Client: Which surface of this bacterial endonuclease does my minibinder cover?

The target sequence: MVNKAWFVYLLHCANNSLYCGVSNDIAKRIRQHNGEIKGGAKYTRAYAPCELVYQEKASNKSQALKREYEIKQMSRADKLLLVEKQRKTTYKSPVKIVVLMS

The starting binder: QDFFDALGMPDDDLIEILREGWDMLSNRRDRLPDPESPETLRIDALLRIFQRMQPRLIDRMIRREEEEEEEEQ

Co-folded model of the target and the binder:
Amino acid sequence: MVNKAWFVYLLHCANNSLYCGVSNDIAKRIRQHNGEIKGGAKYTRAYAPCELVYQEKASNKSQALKREYEIKQMSRADKLLLVEKQRKTTYKSPVKIVVLMS
Amino acid sequence: QDFFDALGMPDDDLIEILREGWDMLSNRRDRLPDPESPETLRIDALLRIFQRMQPRLIDRMIRREEEEEEEEQ
């Protein structure tokens, strides 16, 4: 049986916060955080809209939780370094990078 | 003797409590203006406890998954 991949992710939200979480369905999880469907954490809905700015695959849930813990211990500056390094390797289009840098 | 066994909670439930607790405490800590206030010191002490518990629970969950995979071969 093929299990869904687990991801560790960072969201940039309207209050300029960075939220770190784990999910095996990031697209659904973002919709939950933004209040488009049921199930979002109450405090992240208060800061909607949230935009996915970083994601990282993990081999299973426990490994995703370990990585989430590591990322949550990082300073905001270090989290933004993760975002910037992935952006340089992943896409060229101008997205809301300017907002993250402010 | 594992502390987590004594709590009598499934690991999946406990890890969610610890993750939510860390997020709540760290958000509150970030908003406190005086780093030496009694509330700040209390929150810092709780955060240190979570820093000791969460990685140990995660390592335990990883070990259990590895044991289950070996048994299913």

Consultant: The binder's second and third helices lie against a helical stretch of the target, from Ser62 to Gln73. There, Leu65 and Tyr69 offer packing surface among polar and charged neighbors. All structures and binding effects here are computed estimates, untested by experiment.

Client: Consider D23W, Q54M, D59A and E65A. Binder Asp23 forms a salt bridge with target Lys72, while Gln54, Asp59 and Glu65 respectively pack against target Tyr69, graze Lys66 and hydrogen-bond to Ser62. Does this mutant raise, lower or preserve binding?

Consultant: It is predicted to lower it. Trp23 reaches target Ser17, Tyr19, Tyr43, Thr44 and Tyr47, but the salt bridge goes, as do hydrogen bonds to target Ser62 and Gln73. The added packing may not repay those losses.

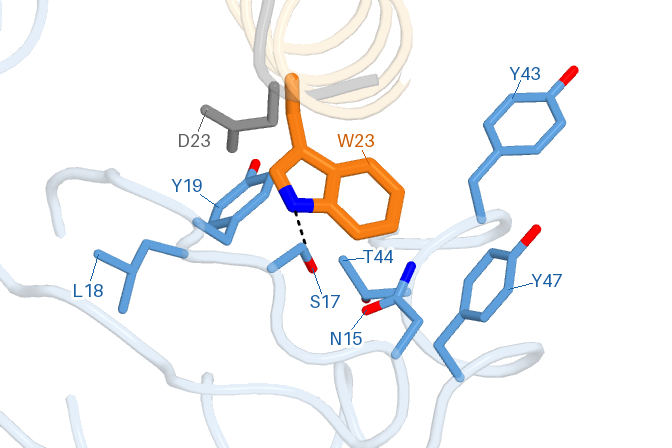
D23W near target Ser17, Tyr19 and Tyr43, with the old binder overlaid on the new pose (old side chain gray, new orange, target residues blue). In every panel, a dashed line is a polar contact in that particular model; a bond that most other predictions lack is treated as absent in the text.

Client: Is binding preserved with P55I, I58V, M61E and E65T? On helix 3, Pro55 rests on target Tyr69, Ile58 on Leu65 and Lys66; Met61 grazes target Ser62 and Leu65, and Glu65 bonds to that serine.

Consultant: No, predicted binding is greatly reduced. No reliable placement emerges, so contacts cannot explain why.

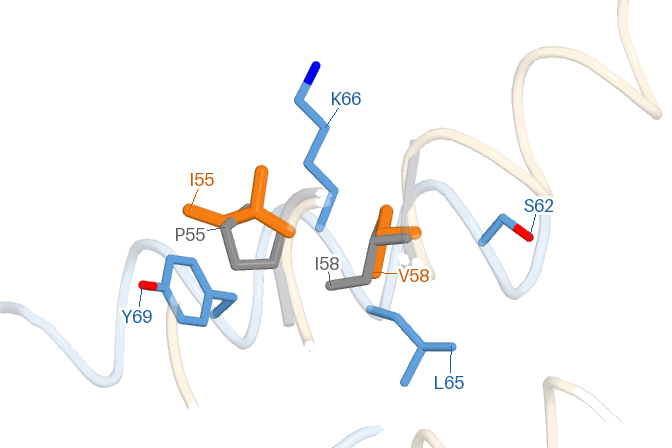
I58V and P55I overlaid on the earlier pose, near target Leu65, Lys66 and Tyr69.

Client: Predict the consequence of W22S and P55K for target engagement. Binder Trp22 lies against target Lys72 and Gln73, and Pro55 against target Tyr69.

Consultant: Probably stronger engagement, and this becomes the parent sequence for subsequent mutations. Ser22 has no stable partner, Lys55 and Gln51 both pack against target Tyr69, and Ile62 gains target Lys66. Removing a bulky ring or a helix-straining proline may improve the fit, but neither mutation is isolated.

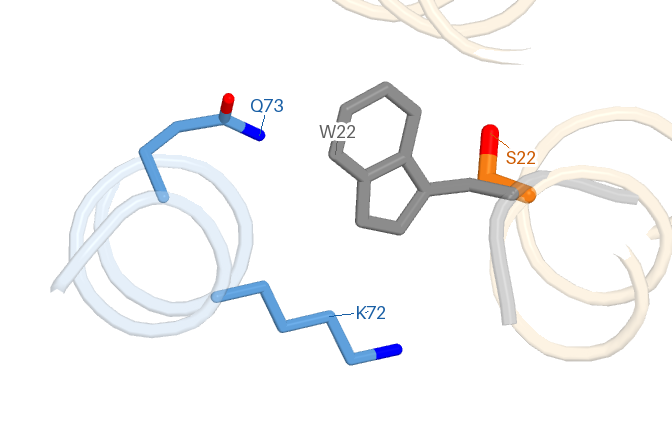
W22S beside target Lys72 and Gln73.

Client: Give a verdict on I15M, D23N, R28A and Q54T: tighter, looser or the same binding? Binder Ile15, Asp23 and Gln54 contact target Leu65, Lys72 and Tyr69, respectively; Arg28 has no steady partner.

Consultant: Tighter, by prediction, making this the new parent sequence. The binder shifts. Asn23 packs against target Tyr19 and hydrogen-bonds to the Cys20 backbone, Met15 keeps target Leu65, and Thr54 only brushes target Tyr69. Binder Glu16 gains a salt bridge with target Arg29, and Arg19 settles against target Tyr19 and Glu68. Unlike aspartate, asparagine's side chain can donate hydrogen bonds, which plausibly suits a strand's backbone, though all four mutations share the credit.

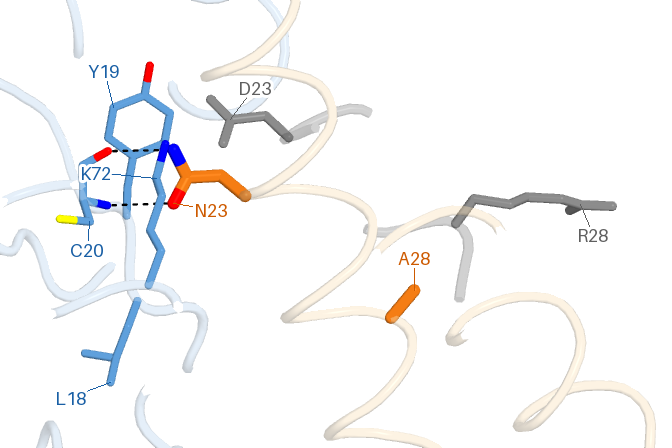
D23N and R28A, with target Tyr19, Cys20 and Lys72.

Client: Consider R19L, E20N, S22T and D30E. In this parent, Arg19 pairs with target Glu68, Glu20 touches target Ala41, Ser22 bonds to target Lys72, and Asp30 meets target Arg76. Does binding rise, fall or hold?

Consultant: It is expected to fall sharply, with no dependable pose. Leucine cannot replace arginine's salt bridge, which is one possible cause.

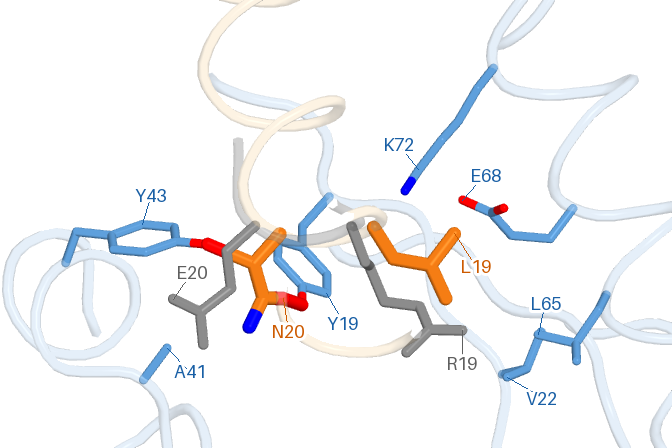
R19L and E20N, with target Tyr19, Ala41 and Glu68.

Client: Is binding preserved with D12E, N23I, M24V and N27H? Binder Asp12 pairs with target Lys61, Met24 and Asn27 touch target Tyr43, and Asn23 and Asn27 bond to the target backbone at Cys20 and Leu18.

Consultant: No, modeled binding is much reduced. Glu12 and Val24 keep their partners, but Ile23 only packs and His27 makes glancing contact. Losing both backbone bonds is the likely cost.

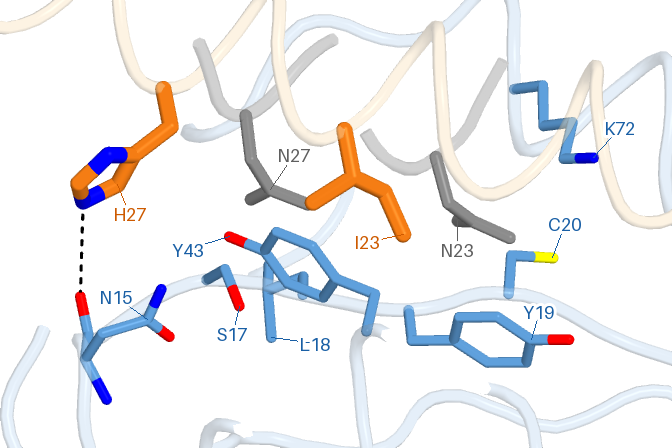
N23I and N27H near target Leu18, Cys20 and Tyr43.

Client: Predict the consequence of L32V and Q51F. Binder Leu32 is a loop residue without steady contact; Gln51 skims target Tyr69, Lys72 and Gln73.

Consultant: Probably no change in engagement, so the parent sequence stays. Phe51 packs against all three, yet extra contact there apparently adds little.

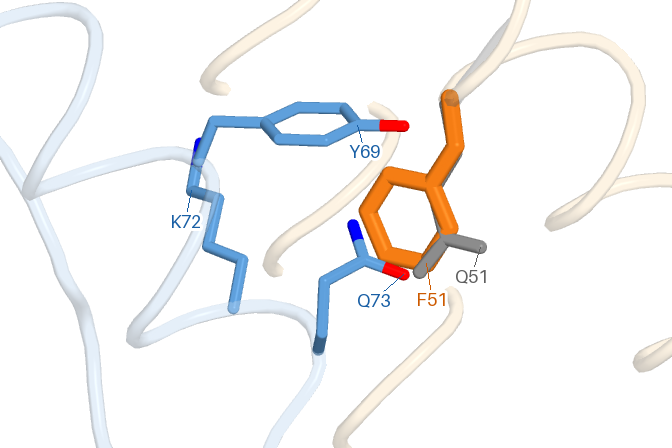
Q51F beside target Tyr69, Lys72 and Gln73.

Client: Your verdict on D12L and I58V: tighter, looser or the same? Binder Asp12 pairs with target Lys61, and Ile58 covers target Leu65 and Tyr69.

Consultant: Looser, as modeled. Leu12 cannot form the salt bridge, and the shorter Val58 reaches only target Leu65. Either loss could be responsible.

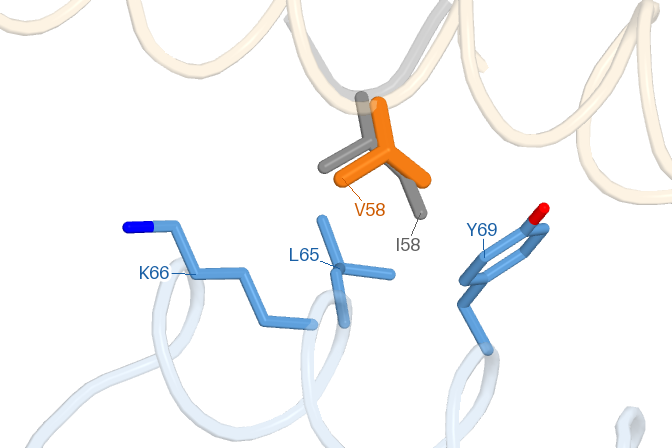
I58V near target Leu65 and Tyr69.

Client: Consider N23D, A28R, K55R and E72Q. Binder Asn23 bonds to target Cys20 and Lys55 rests on target Tyr69; the other two lack stable partners. Is binding raised, lowered or preserved?

Consultant: Greatly lowered, in the prediction. Yet Asp23 keeps the backbone bond and adds a salt bridge to target Lys72, while Arg55 retains its packing. Binder Ser22 loses its bond to that lysine, but the contacts do not readily explain so large a drop.

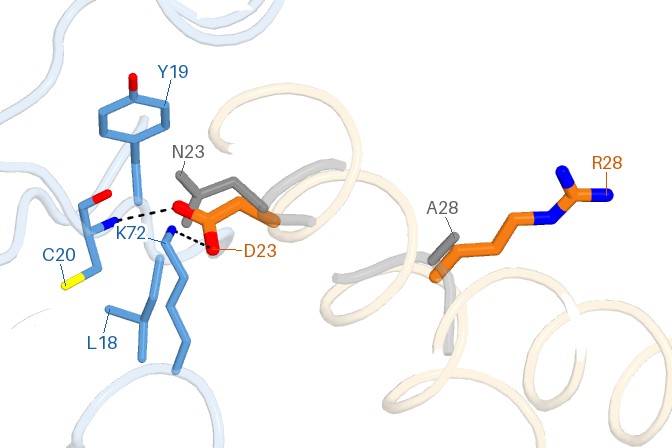
N23D and A28R, with target Tyr19, Cys20 and Lys72.

Client: Is binding preserved with D12Q, M15F, R19F and R31I? The original residues contact target Lys61, Leu65, Glu68 and Ser17, in that order.

Consultant: No, it is predicted to drop steeply, and the binder's position is uncertain. Removing the charges behind two salt bridges may contribute.

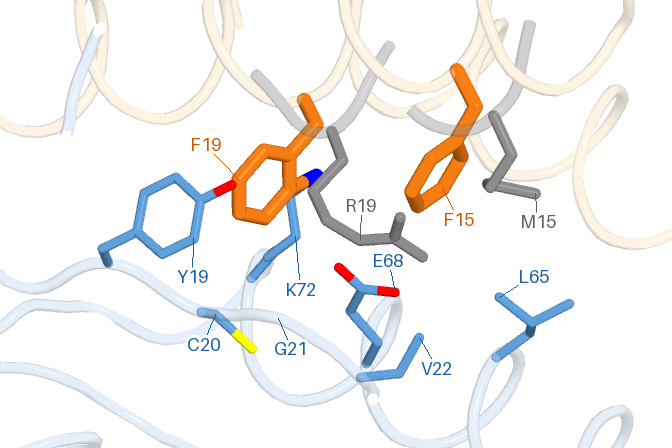
R19F and M15F, with target Tyr19, Leu65 and Glu68.

Client: Predict the effect of N23W and K55Y. Binder Asn23 meets target Tyr19 and Cys20, and Lys55 meets target Tyr69.

Consultant: Probably much weaker engagement. Tyr55 keeps its partner, and Trp23 spreads over target Cys13, Ser17, Tyr19, Thr44 and Tyr47. However, positions 23 and 27 both lose their bonds to the target backbone, suggesting that the large ring disrupts a close polar fit.

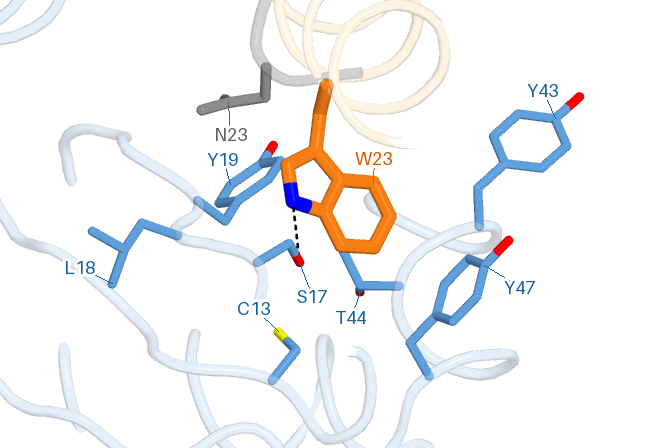
N23W among target Ser17, Tyr19, Thr44 and Tyr47.

Client: Give a verdict on D12G, E20L, S22N and R31E, whose parent residues contact target Lys61, Ala41, Lys72 and Ser17, respectively.

Consultant: Far looser, by prediction. Leu20 finds target Tyr43, but the other three lose steady contact. Binder Asn23 and Asn27 also lose their backbone bonds, so these may depend on support from neighboring contacts.

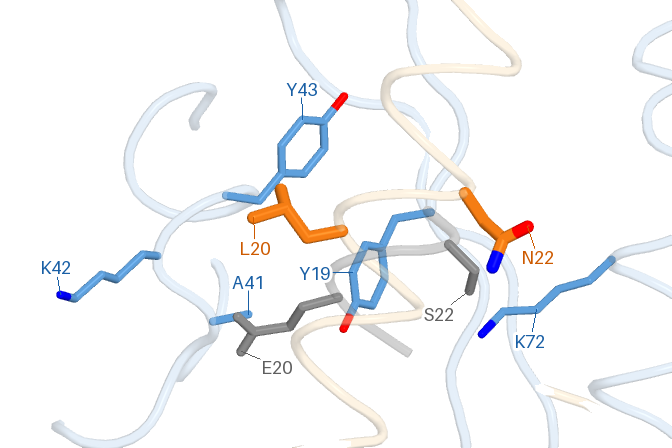
E20L and S22N near target Ala41, Tyr43 and Lys72.

Client: Consider R19M and S26D. Binder Arg19 lies on target Tyr19 and pairs with Glu68, close to the like-charged Lys72; binder Ser26 grazes target Lys79. Does binding rise, fall or hold?

Consultant: Computed binding falls a long way. Met19 packs against target Glu68 and Lys72, and Asp26 pairs with target Lys79. That new salt bridge seemingly cannot replace arginine's charge pairing and ring contact, though Asp26 could carry its own cost.

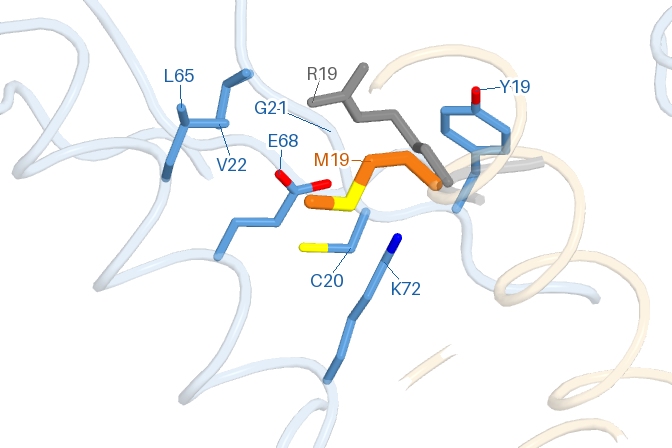
R19M near target Tyr19, Glu68 and Lys72.

Client: Is binding preserved with N23Q, R31F, I62H and E65K? Binder Asn23, Arg31 and Glu65 hydrogen-bond to target Cys20, Ser17 and Ser62, respectively; Ile62 touches target Ser62 and Lys66.

Consultant: No, expect a large reduction. Gln23 bonds to the target backbone at Leu18 and Cys20, but the other three disengage and the binder shifts, losing its salt bridges to target Lys61 and Arg29. Good local bonding apparently cannot offset that.

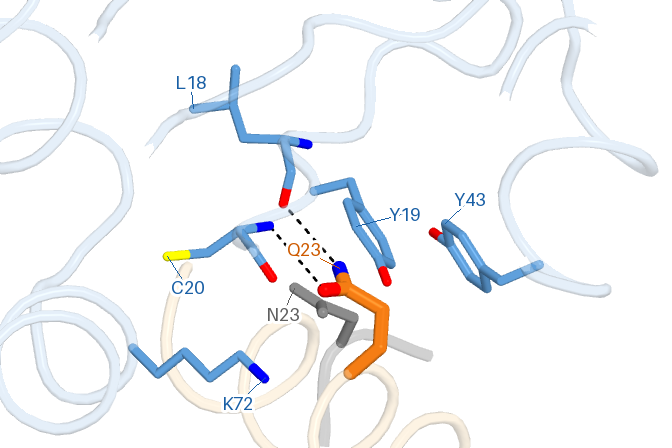
N23Q beside target Leu18, Tyr19 and Cys20.

Client: Predict the consequence of N27G, D30N, Q51R and I62Y. Binder Asn27 bonds to target Leu18 and Tyr43, Asp30 meets target Arg76, Gln51 skims the target around Gln73, and Ile62 touches target Ser62 and Lys66.

Consultant: Probably far weaker engagement. Arg51 gains hydrogen bonds to target Lys72 and Gln73, and Tyr62 keeps its packing, but Gly27 and Asn30 scarcely reach the target. Glycine removes the asparagine's bonds and may also loosen the helix.

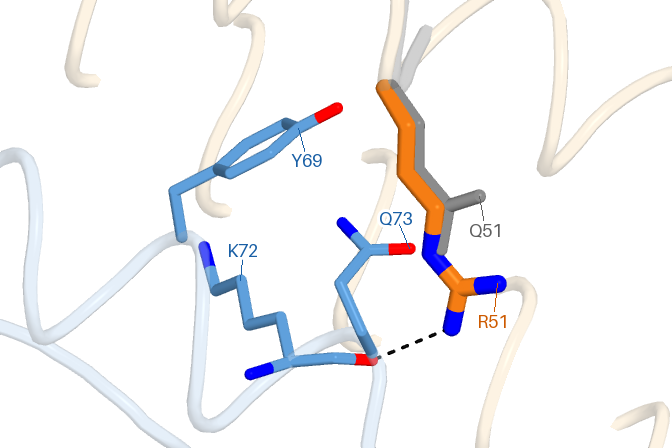
Q51R near target Tyr69, Lys72 and Gln73.

Client: Tighter, looser or the same with E16Y and N23M? Binder Glu16 pairs with target Arg29, and Asn23 bonds to target Cys20.

Consultant: Much looser is the prediction, with no trustworthy pose to inspect. Presumably neither replacement reproduces the original polar interaction.

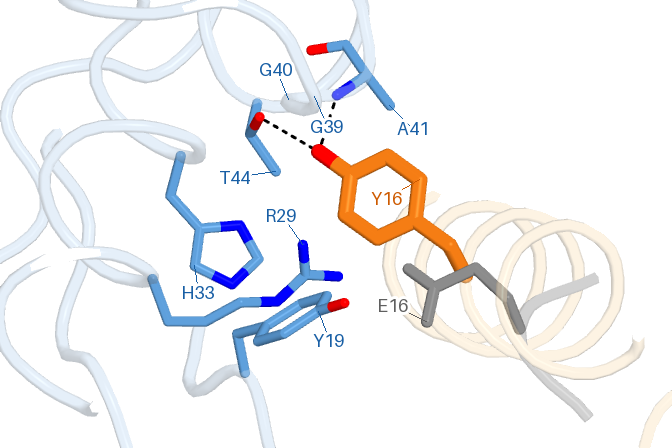
E16Y, with target Arg29, His33 and Ala41.

Client: Consider F50Y and Q51D. Binder Phe50 has no steady partner, and Gln51 brushes target Tyr69, Lys72 and Gln73. Do they raise, lower or preserve binding?

Consultant: They are predicted to preserve it, and the parent sequence stays. Tyr50 remains uninvolved and Asp51 makes only light contact, consistent with a tolerant edge of the interface.

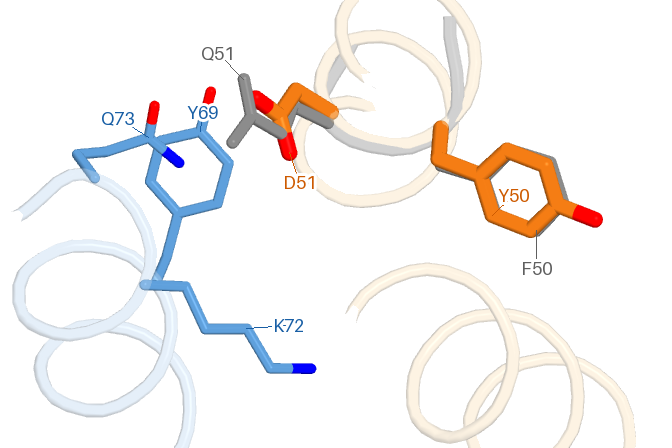
Q51D and F50Y, with target Tyr69 and Gln73.

Client: Is binding preserved with M15S, E16W, R19W and K55F? Binder Met15 and Lys55 rest on target Leu65 and Tyr69, while Glu16 and Arg19 pair with target Arg29 and Glu68.

Consultant: No, modeled binding is far weaker. The binder shifts: Ser15 loses contact, Trp16 packs broadly around target Arg29 and His33, Trp19 keeps target Tyr19, and Phe55 moves to target Lys61, Ser62 and Leu65. Salt bridges from binder positions 12, 16 and 19 vanish, probably outweighing the aromatic packing.

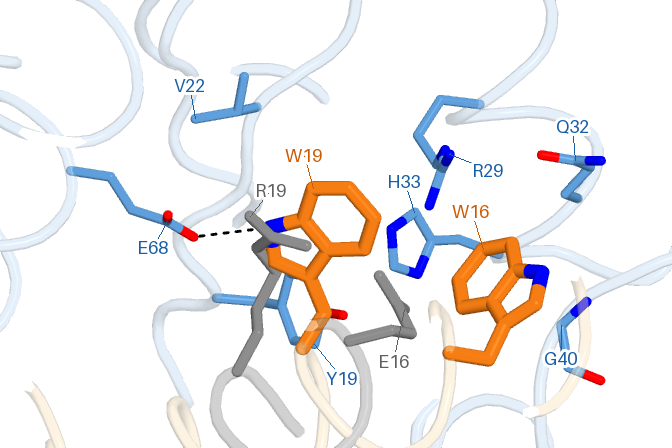
R19W and E16W near target Tyr19, Arg29 and Glu68.

Client: Predict the effect of M15I, R19K, S22W and R31Q. The parent residues contact target Leu65, Glu68, Lys72 and Ser17, respectively.

Consultant: Probably much weaker engagement. Lys19 keeps the salt bridge but loses target Tyr19, Ile15 makes only faint contact, and Gln31 disengages. Trp22 packs against target Tyr69, Lys72 and Gln73, while Asn23 and Asn27 lose their backbone bonds. Keeping the charge at 19 seems insufficient to maintain the strand contacts in this combination.

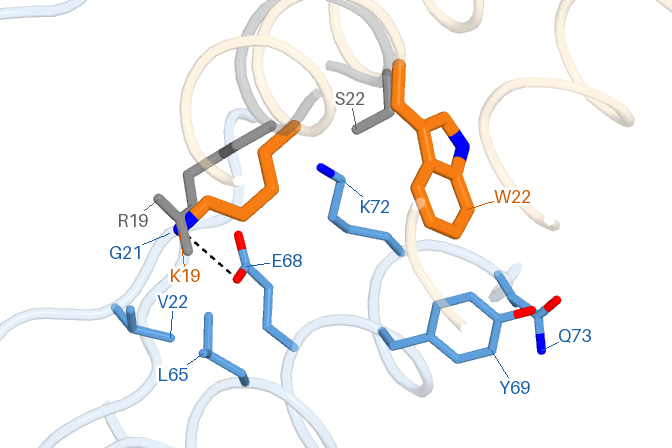
R19K and S22W near target Glu68, Tyr69 and Lys72.

Client: Which design comes out best overall?

Consultant: The one carrying W22S and P55K, followed by I15M, D23N, R28A and Q54T. It is predicted to bind far better than the start, with a confidently modeled interface.

Its sequence: QDFFDALGMPDDDLMEILREGSNMLSNARDRLPDPESPETLRIDALLRIFQRMTKRLIDRMIRREEEEEEEEQ

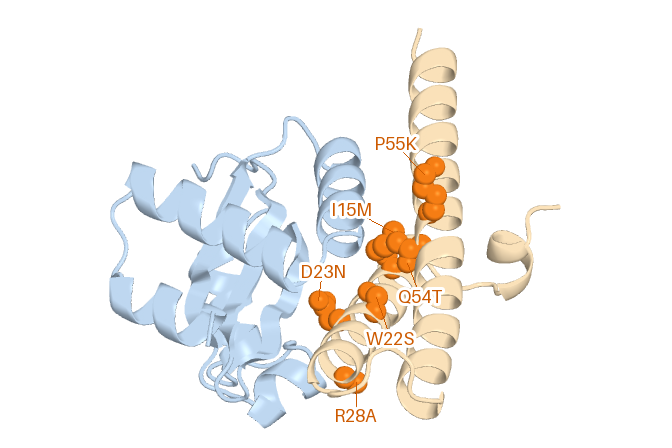
The whole final complex, with the target pale blue, the binder pale orange and side chains that differ from the start as orange spheres.

Client: What does this target want from a binder?

Consultant: The predictions favor a polar helix 2 that reaches the target's strand. Asn23 and Asn27 offer compact amides to the target backbone at Cys20 and Leu18, supported by Ser22 and Arg31 bonding to target Lys72 and Ser17. They also favor matched charges: acidic side chains at 12 and 16 for target Lys61 and Arg29, and arginine at 19, which both pairs with target Glu68 and lies against Tyr19.

For packing, the favored design puts nonpolar Met15, Ile58 and Met61 around target Leu65, Met24 on target Tyr43, and Lys55 along target Tyr69. Binder Ile62 and Glu65 meet target Ser62. Positions 32, 50 and 51 appear tolerant.

Because the mutations come in groups, individual roles remain inferences. Still, the predictions argue against adding bulk at 22 or 23, replacing either asparagine, or trading salt bridges for hydrophobic surface, even when the new side chain touches more of the target.